An arginine in one of the target's loops, flanked by a histidine and two isoleucines on β-strands, marked the site studied on this DUF4160 domain-containing protein. The binder was a helical minibinder of 82 residues. All structures and binding outcomes here were predicted computationally, and none was measured in an experiment.

Target sequence: MVSIFEKKDPRRNWRGYDFILRPGEFAEDPNKEIHIHVIGEKGSMKVRLNPPERDKSQETDLSLSEQRKIEKFIQENLTDIKQKIKKELTNRNIKTNRPF

Starting binder: DDNDDDRFDRFIVLLRRVKRRLRRNPGNSPEILRAVVRLLRRVIKKAPASDDEKQDYFRYLREFFEDFAEAKEFLEDFEIIS

Predicted complex (target, then binder):
């Protein structure tokens, strides 16, 4: 697990959530759709990025209101999030066939 | 099946709740923290994940526990701390 936002970034704990990349998922399957995990005390959700949208393959205890706030936040920061994911995958020599 | 991903996400949710509980009521923190660290170590070691992925999990948890002054005493039992 790798946090998308650095410890000093004010977004690191936005509304009590951590935004997480799991690079190993993409190393195993270069055709796996690019996604992140959002994790907080209220629950967790898996989110695709094109467009930002809950991935229903993972169940969530988060309310619809929280899900929409998370999706909106991801949309507002999408360029920075994709840039961080590209950097992490490149540093690990992980190739992907899927667009960011 | 992605049960291992869901399981780790759930463990991190629970760990965040435990962290808040320990901050509010530190009287039992050493015992609770030790039990949580031992459980997480067992779960991660047994996970069907690559060594690199396990290392990412241990690094994440080390950052998570850095905020606990008491955690340093119990992190010696947690093989990823050093």
């Amino acid at each position: 697990m790798v946090s998308i936002f650095e410890k000093k970034d004010p977004r690191r704990n936005w509304r009590g959530y951590d935004f997480i990349l799991r690079p190993g998922e993409f190393a195993e399957d270069p055709n796996k759709e690019i996604h992140i995990h959002v994790i907080g005390e209220k629950g967790s959700m898996k989110v695709r990025l094109n467009p930002p949208e809950r991935d229903k393959s993972q169940e969530t205890d988060l309310s619809l209101s929280e899900q929409r706030k998370i999706e909106k936040f991801i949309q507002e920061n999408l360029t920075d999030i994709k840039q961080k994911i590209k950097k992490e995958l490149t540093n690990r020599n992980i190739k992907t066939n899927r667009p960011f | 099946d992605d049960n291992d991903d869901d399981r780790f996400d759930r463990f991190i949710v629970l760990l965040r709740r435990v962290k808040r509980r320990l901050r509010r009521n530190p009287g039992n923190s050493p015992e609770i923290l030790r039990a949580v660290v031992r459980l997480l170590r067992r779960v991660i070691k047994k996970a069907p994940a690559s060594d690199d992925e396990k290392q990412d999990y241990f690094r994440y948890l080390r950052e998570f526990f850095e905020d606990f002054a008491e955690a340093k005493e119990f992190l010696e039992d947690f093989e990823i701390i050093s």

Each mutant was made from, and compared with, the best design so far, called the reference. Mutations were always in the binder.

## D2N/D56E

D2N/D56E left predicted binding about the same. In helix 1, N2 gave up the aspartate's salt bridge to target K46. In helix 3, the longer E56 kept the salt bridge to target R92 and hydrogen-bonded to the backbone of target M1 instead of packing against it. The starting design remained the reference.

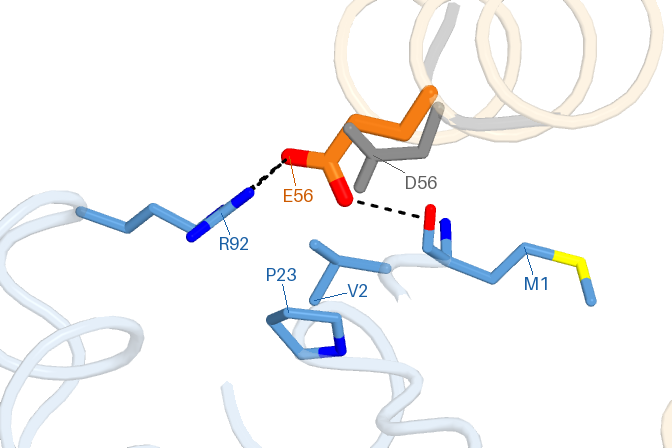
D56E near target M1 and R92, with the old side chain gray, the new one orange and target residues blue. Here and below, any dashes link polar atoms that lie close in one sampled model; the text follows the consensus of the predictions, so the two can differ.

## R20H/E63D

With R20H/E63D, the modelled interaction hardly changed, and neither mutation was kept. H20, in helix 1, still lay against target E41 but formed no salt bridge. In helix 3, the shorter D63 lost the salt bridge to target R12. Both ion pairs therefore seemed dispensable here.

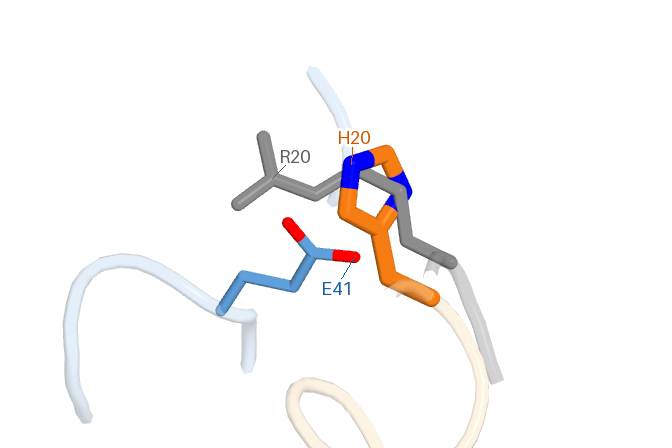
R20H beside target E41.

## D9E/R16Y

D9E/R16Y, both in helix 1, was predicted to impair binding and was dropped. E9 retained the aspartate's contacts with target R22, H37, I39 and Q58. Y16 traded hydrogen bonds to target N13 and the G16 backbone for packing along I39, G40 and E41, and binder D2 lost its salt bridge. Neither mutation could be singled out as the cause.

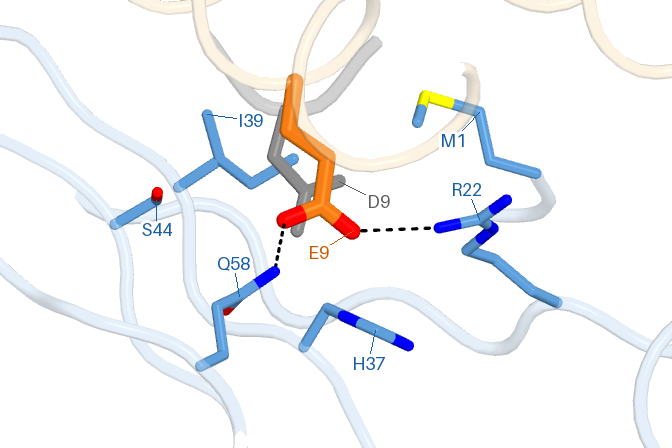
D9E among target R22, H37, I39 and Q58.

## E53G/Y60S

Predicted binding was far weaker for E53G/Y60S, in helix 3, so the reference stood. Y60 had packed against target M1, D18 and I20 and hydrogen-bonded to D18, whereas the small serine made no lasting contact. Binder D56 also lost hold of target M1 and R92. G53 removed a like charge near target E28, but glycine can destabilize helices and may have added to the cost of losing the ring.

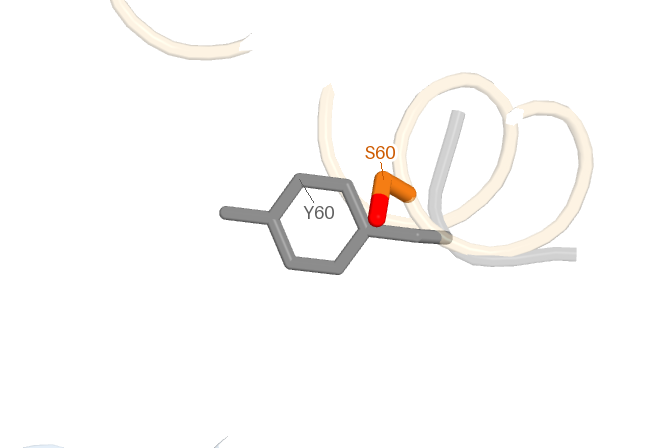
Y60S, with the old binder laid onto the new pose and no target residue near enough to draw.

## D5P/R17T/E63D

D5P/R17T/E63D was computed to be neutral and was not adopted. In helix 1, P5 kept a backbone hydrogen bond to target R22, shedding both the salt bridge to it and a like charge near target E25, changes that may have offset each other. Farther along, T17 lost the hydrogen bond to the target's E41 backbone. D63 again gave up target R12.

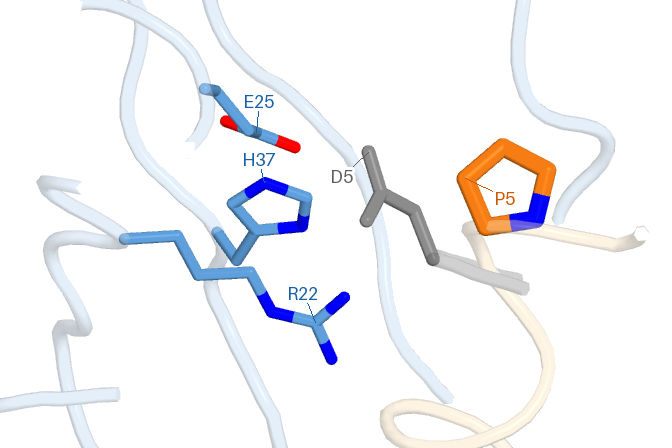
D5P near target R22, E25 and H37.

## D9V/R20K

The modelled interaction got weaker with D9V/R20K, which was discarded. K20 preserved the salt bridge to target E41, making V9 the likelier cause. Valine packed on target I39 but could not reproduce the aspartate's hydrogen bonds to H37 and Q58 or its salt bridge to R22, which paired with binder E53 instead.

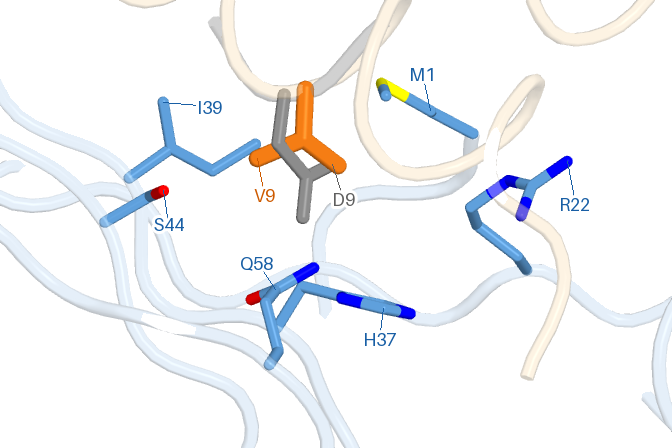
D9V among target R22, H37, I39 and Q58.

## D2Y/D4I/F8L

D2Y/D4I/F8L, early in helix 1, made little difference to predicted binding, and the reference stayed. Y2 lost the salt bridge to target K46, and I4 replaced an aspartate that had only grazed target R22. Neither settled against the target. L8 packed on R22 as the phenylalanine had.

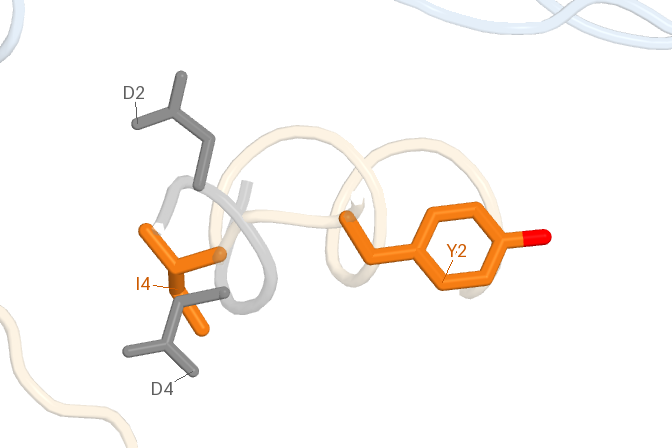
D2Y and D4I, with the old binder laid onto the new pose and no target residue near enough to draw.

## D5S/Y60F/E63Y

D5S/Y60F/E63Y was predicted to bind much more weakly and was rejected. The complex could not be placed reliably, so new contacts were unknown. The mutations removed the charges that paired with target R22 and R12, and the hydroxyl that bonded to target D18. Since those salt bridges had been spared together before, the missing hydroxyl or the bulk of Y63 was a plausible cause.

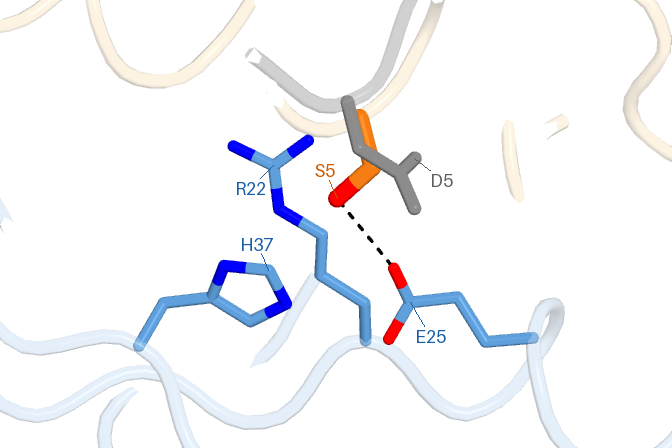
D5S near target R22, E25 and H37.

## D6L/R17M/D56V

D6L/R17M/D56V was computed to be strongly unfavorable and went no further. No trustworthy pose emerged. Hydrophobic side chains had replaced the partners of target Q58 (D6, in helix 1), the E41 backbone (R17) and R92 (D56). Earlier tolerance of T17 pointed tentatively to the lost aspartates.

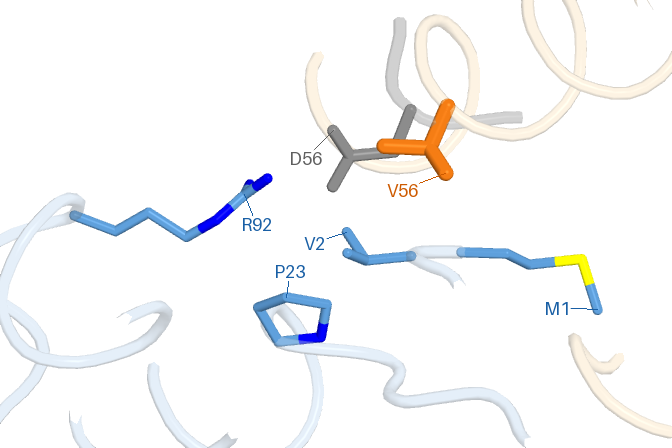
D56V near target M1 and R92, with the mutant laid onto the reference pose.

## I12V/R16K/R17E

Predicted binding held level with I12V/R16K/R17E, all in helix 1, and the mutant was set aside. The smaller V12 still packed on target M1 and I39. K16 exchanged the arginine's hydrogen bonds for a salt bridge to target D18, possibly compensating for them. E17 lost contact with the similarly charged target E41.

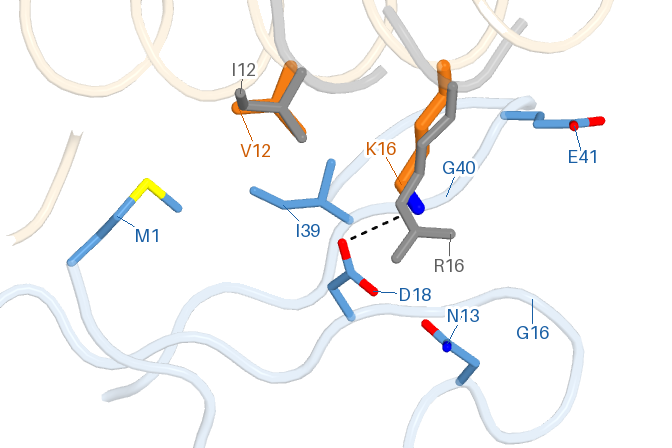
R16K and I12V near target M1, D18, I39 and E41.

## D2N/D9H/Y57L

D2N/D9H/Y57L was predicted to improve binding and became the reference. H9 lost the salt bridge to target R22 but kept the hydrogen bonds to H37 and Q58 while packing on I39, S44 and M45, as suits a polar ring. L57, in helix 3, stayed on target M1 without the tyrosine's hydrogen bond to R22. N2 bonded to the target's S57 backbone. Binder D4 now paired with target R22, and binder F8 reached target M1. The gain could not be assigned to one mutation.

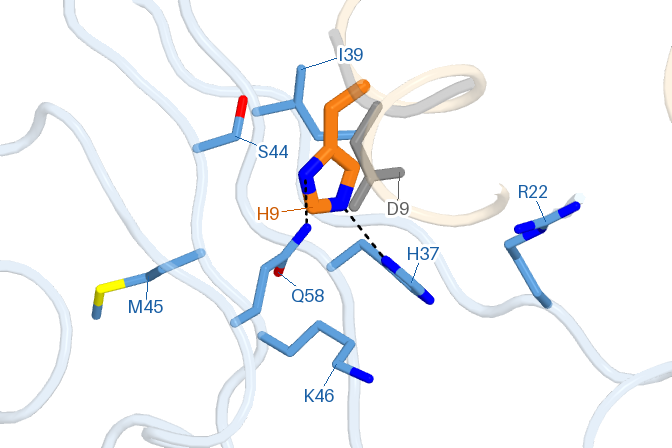
D9H among target H37, I39, S44, M45 and Q58.

## D5W/R16N/D56L

The modelled interaction became far weaker with D5W/R16N/D56L, which was not kept. Its pose was too uncertain to interpret. In the reference, D5 had paired with target R22 and K46, R16 with D18, and D56 with R92. All became uncharged, and as with D56V, target R92 was left without its acidic partner.

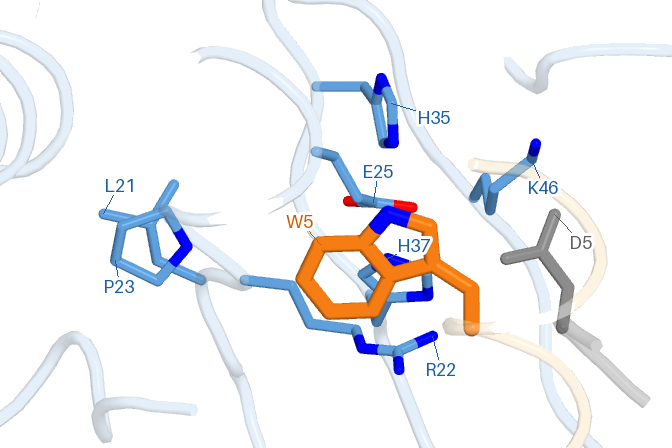
D5W near target R22, E25 and K46, with the mutant laid onto the reference pose.

## D1A/R59F/E63A

D1A/R59F/E63A was predicted to impair binding severely, leaving the reference in place. No dependable pose was found. Binder D1, at the N-terminus, had made no stable contact, and R59, in helix 3, had sat near the like charge of target R92. A63 could not pair with target R12, but neither had the tolerated D63, so the contacts did not explain the drop.

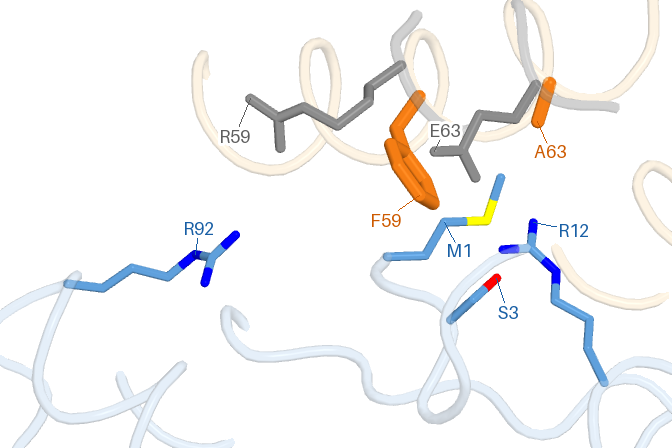
R59F and E63A near target R12 and R92, with the mutant laid onto the reference pose.

## R16W/D67Y

R16W/D67Y was predicted to bind about as tightly as the reference and was not retained. W16 lay across target N13, D18, G40 and E41, with packing perhaps making up for the arginine's hydrogen bonds and salt bridge. Aromatic bulk was evidently acceptable here, at least in this background. The loop residue Y67 lost a marginal contact with target K7.

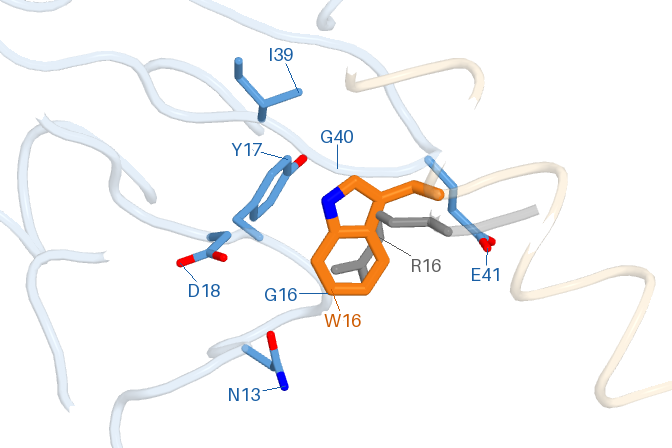
R16W near target N13, D18, G40 and E41.

## D52R/I81R

Predicted binding was stronger with D52R/I81R, and both mutations were carried forward. Neither original residue had held the target, and R81, in helix 4, still did not. R52, in helix 3, packed against target R92 despite their like charges, as arginines can by stacking. Binder R59 left the vicinity of R92 and formed a salt bridge with target E6. This rearrangement may have supplied the gain, although neither mutation was tested alone.

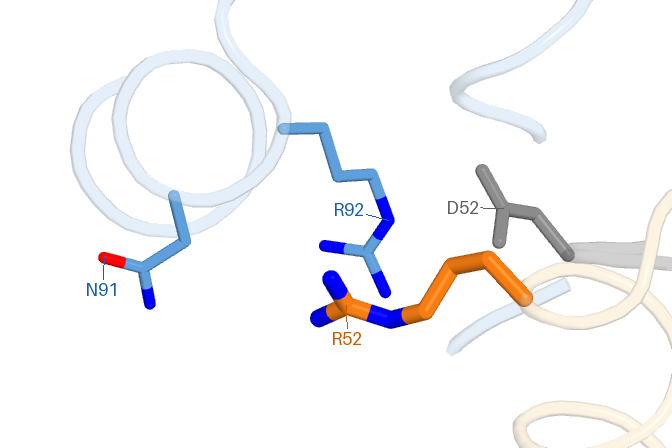
D52R beside target N91 and R92.

## F8I/F11M/E63H

F8I/F11M/E63H was computed to be highly unfavorable and was dropped. In the reference, F8 had spanned target M1, I20, R22, H37 and I39, but I8 reached only R22. Nearby in helix 1, M11 packed on target M1. H63 lost the salt bridge to target R12, and binder D4 lost its own to R22. Reduced packing probably contributed, though L8 had been tolerated when F8 was less engaged.

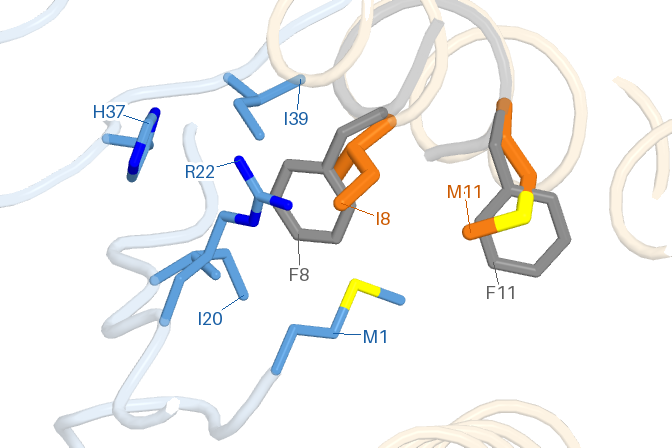
F8I and F11M among target M1, I20, R22, H37 and I39.

## What the predictions favored

The best design was the D52R/I81R mutant, carrying D2N/D9H/D52R/Y57L/I81R overall. It was predicted to bind far more tightly than the starting design, with a confidently modelled interface.

Final binder: DNNDDDRFHRFIVLLRRVKRRLRRNPGNSPEILRAVVRLLRRVIKKAPASDREKQDLFRYLREFFEDFAEAKEFLEDFEIRS

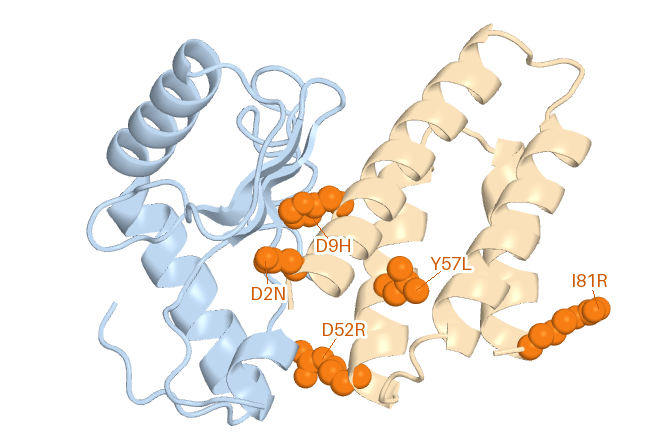
The final complex, with the target pale blue, the binder pale orange and side chains that differ from the start as orange spheres.

The predictions favored a hydrophobic center over target M1, I20 and I39, supplied by binder F8, I12, L57 and Y60, with the tyrosine also hydrogen-bonding to target D18. At binder position 9 they favored histidine, which both packed and bonded to target H37. Around this center, binder D4 and D5 met target R22, an acid at 56 and arginine at 52 met R92, and R59 met E6. Binder positions 2, 16, 17 and 20 accepted varied side chains.

The changes to avoid, all inferred from combined mutations, were replacing Y60, putting valine or glutamate at 9, making 56 hydrophobic, shrinking F8 once it was fully packed, and removing the acid at 63, where aspartate sufficed even without a salt bridge.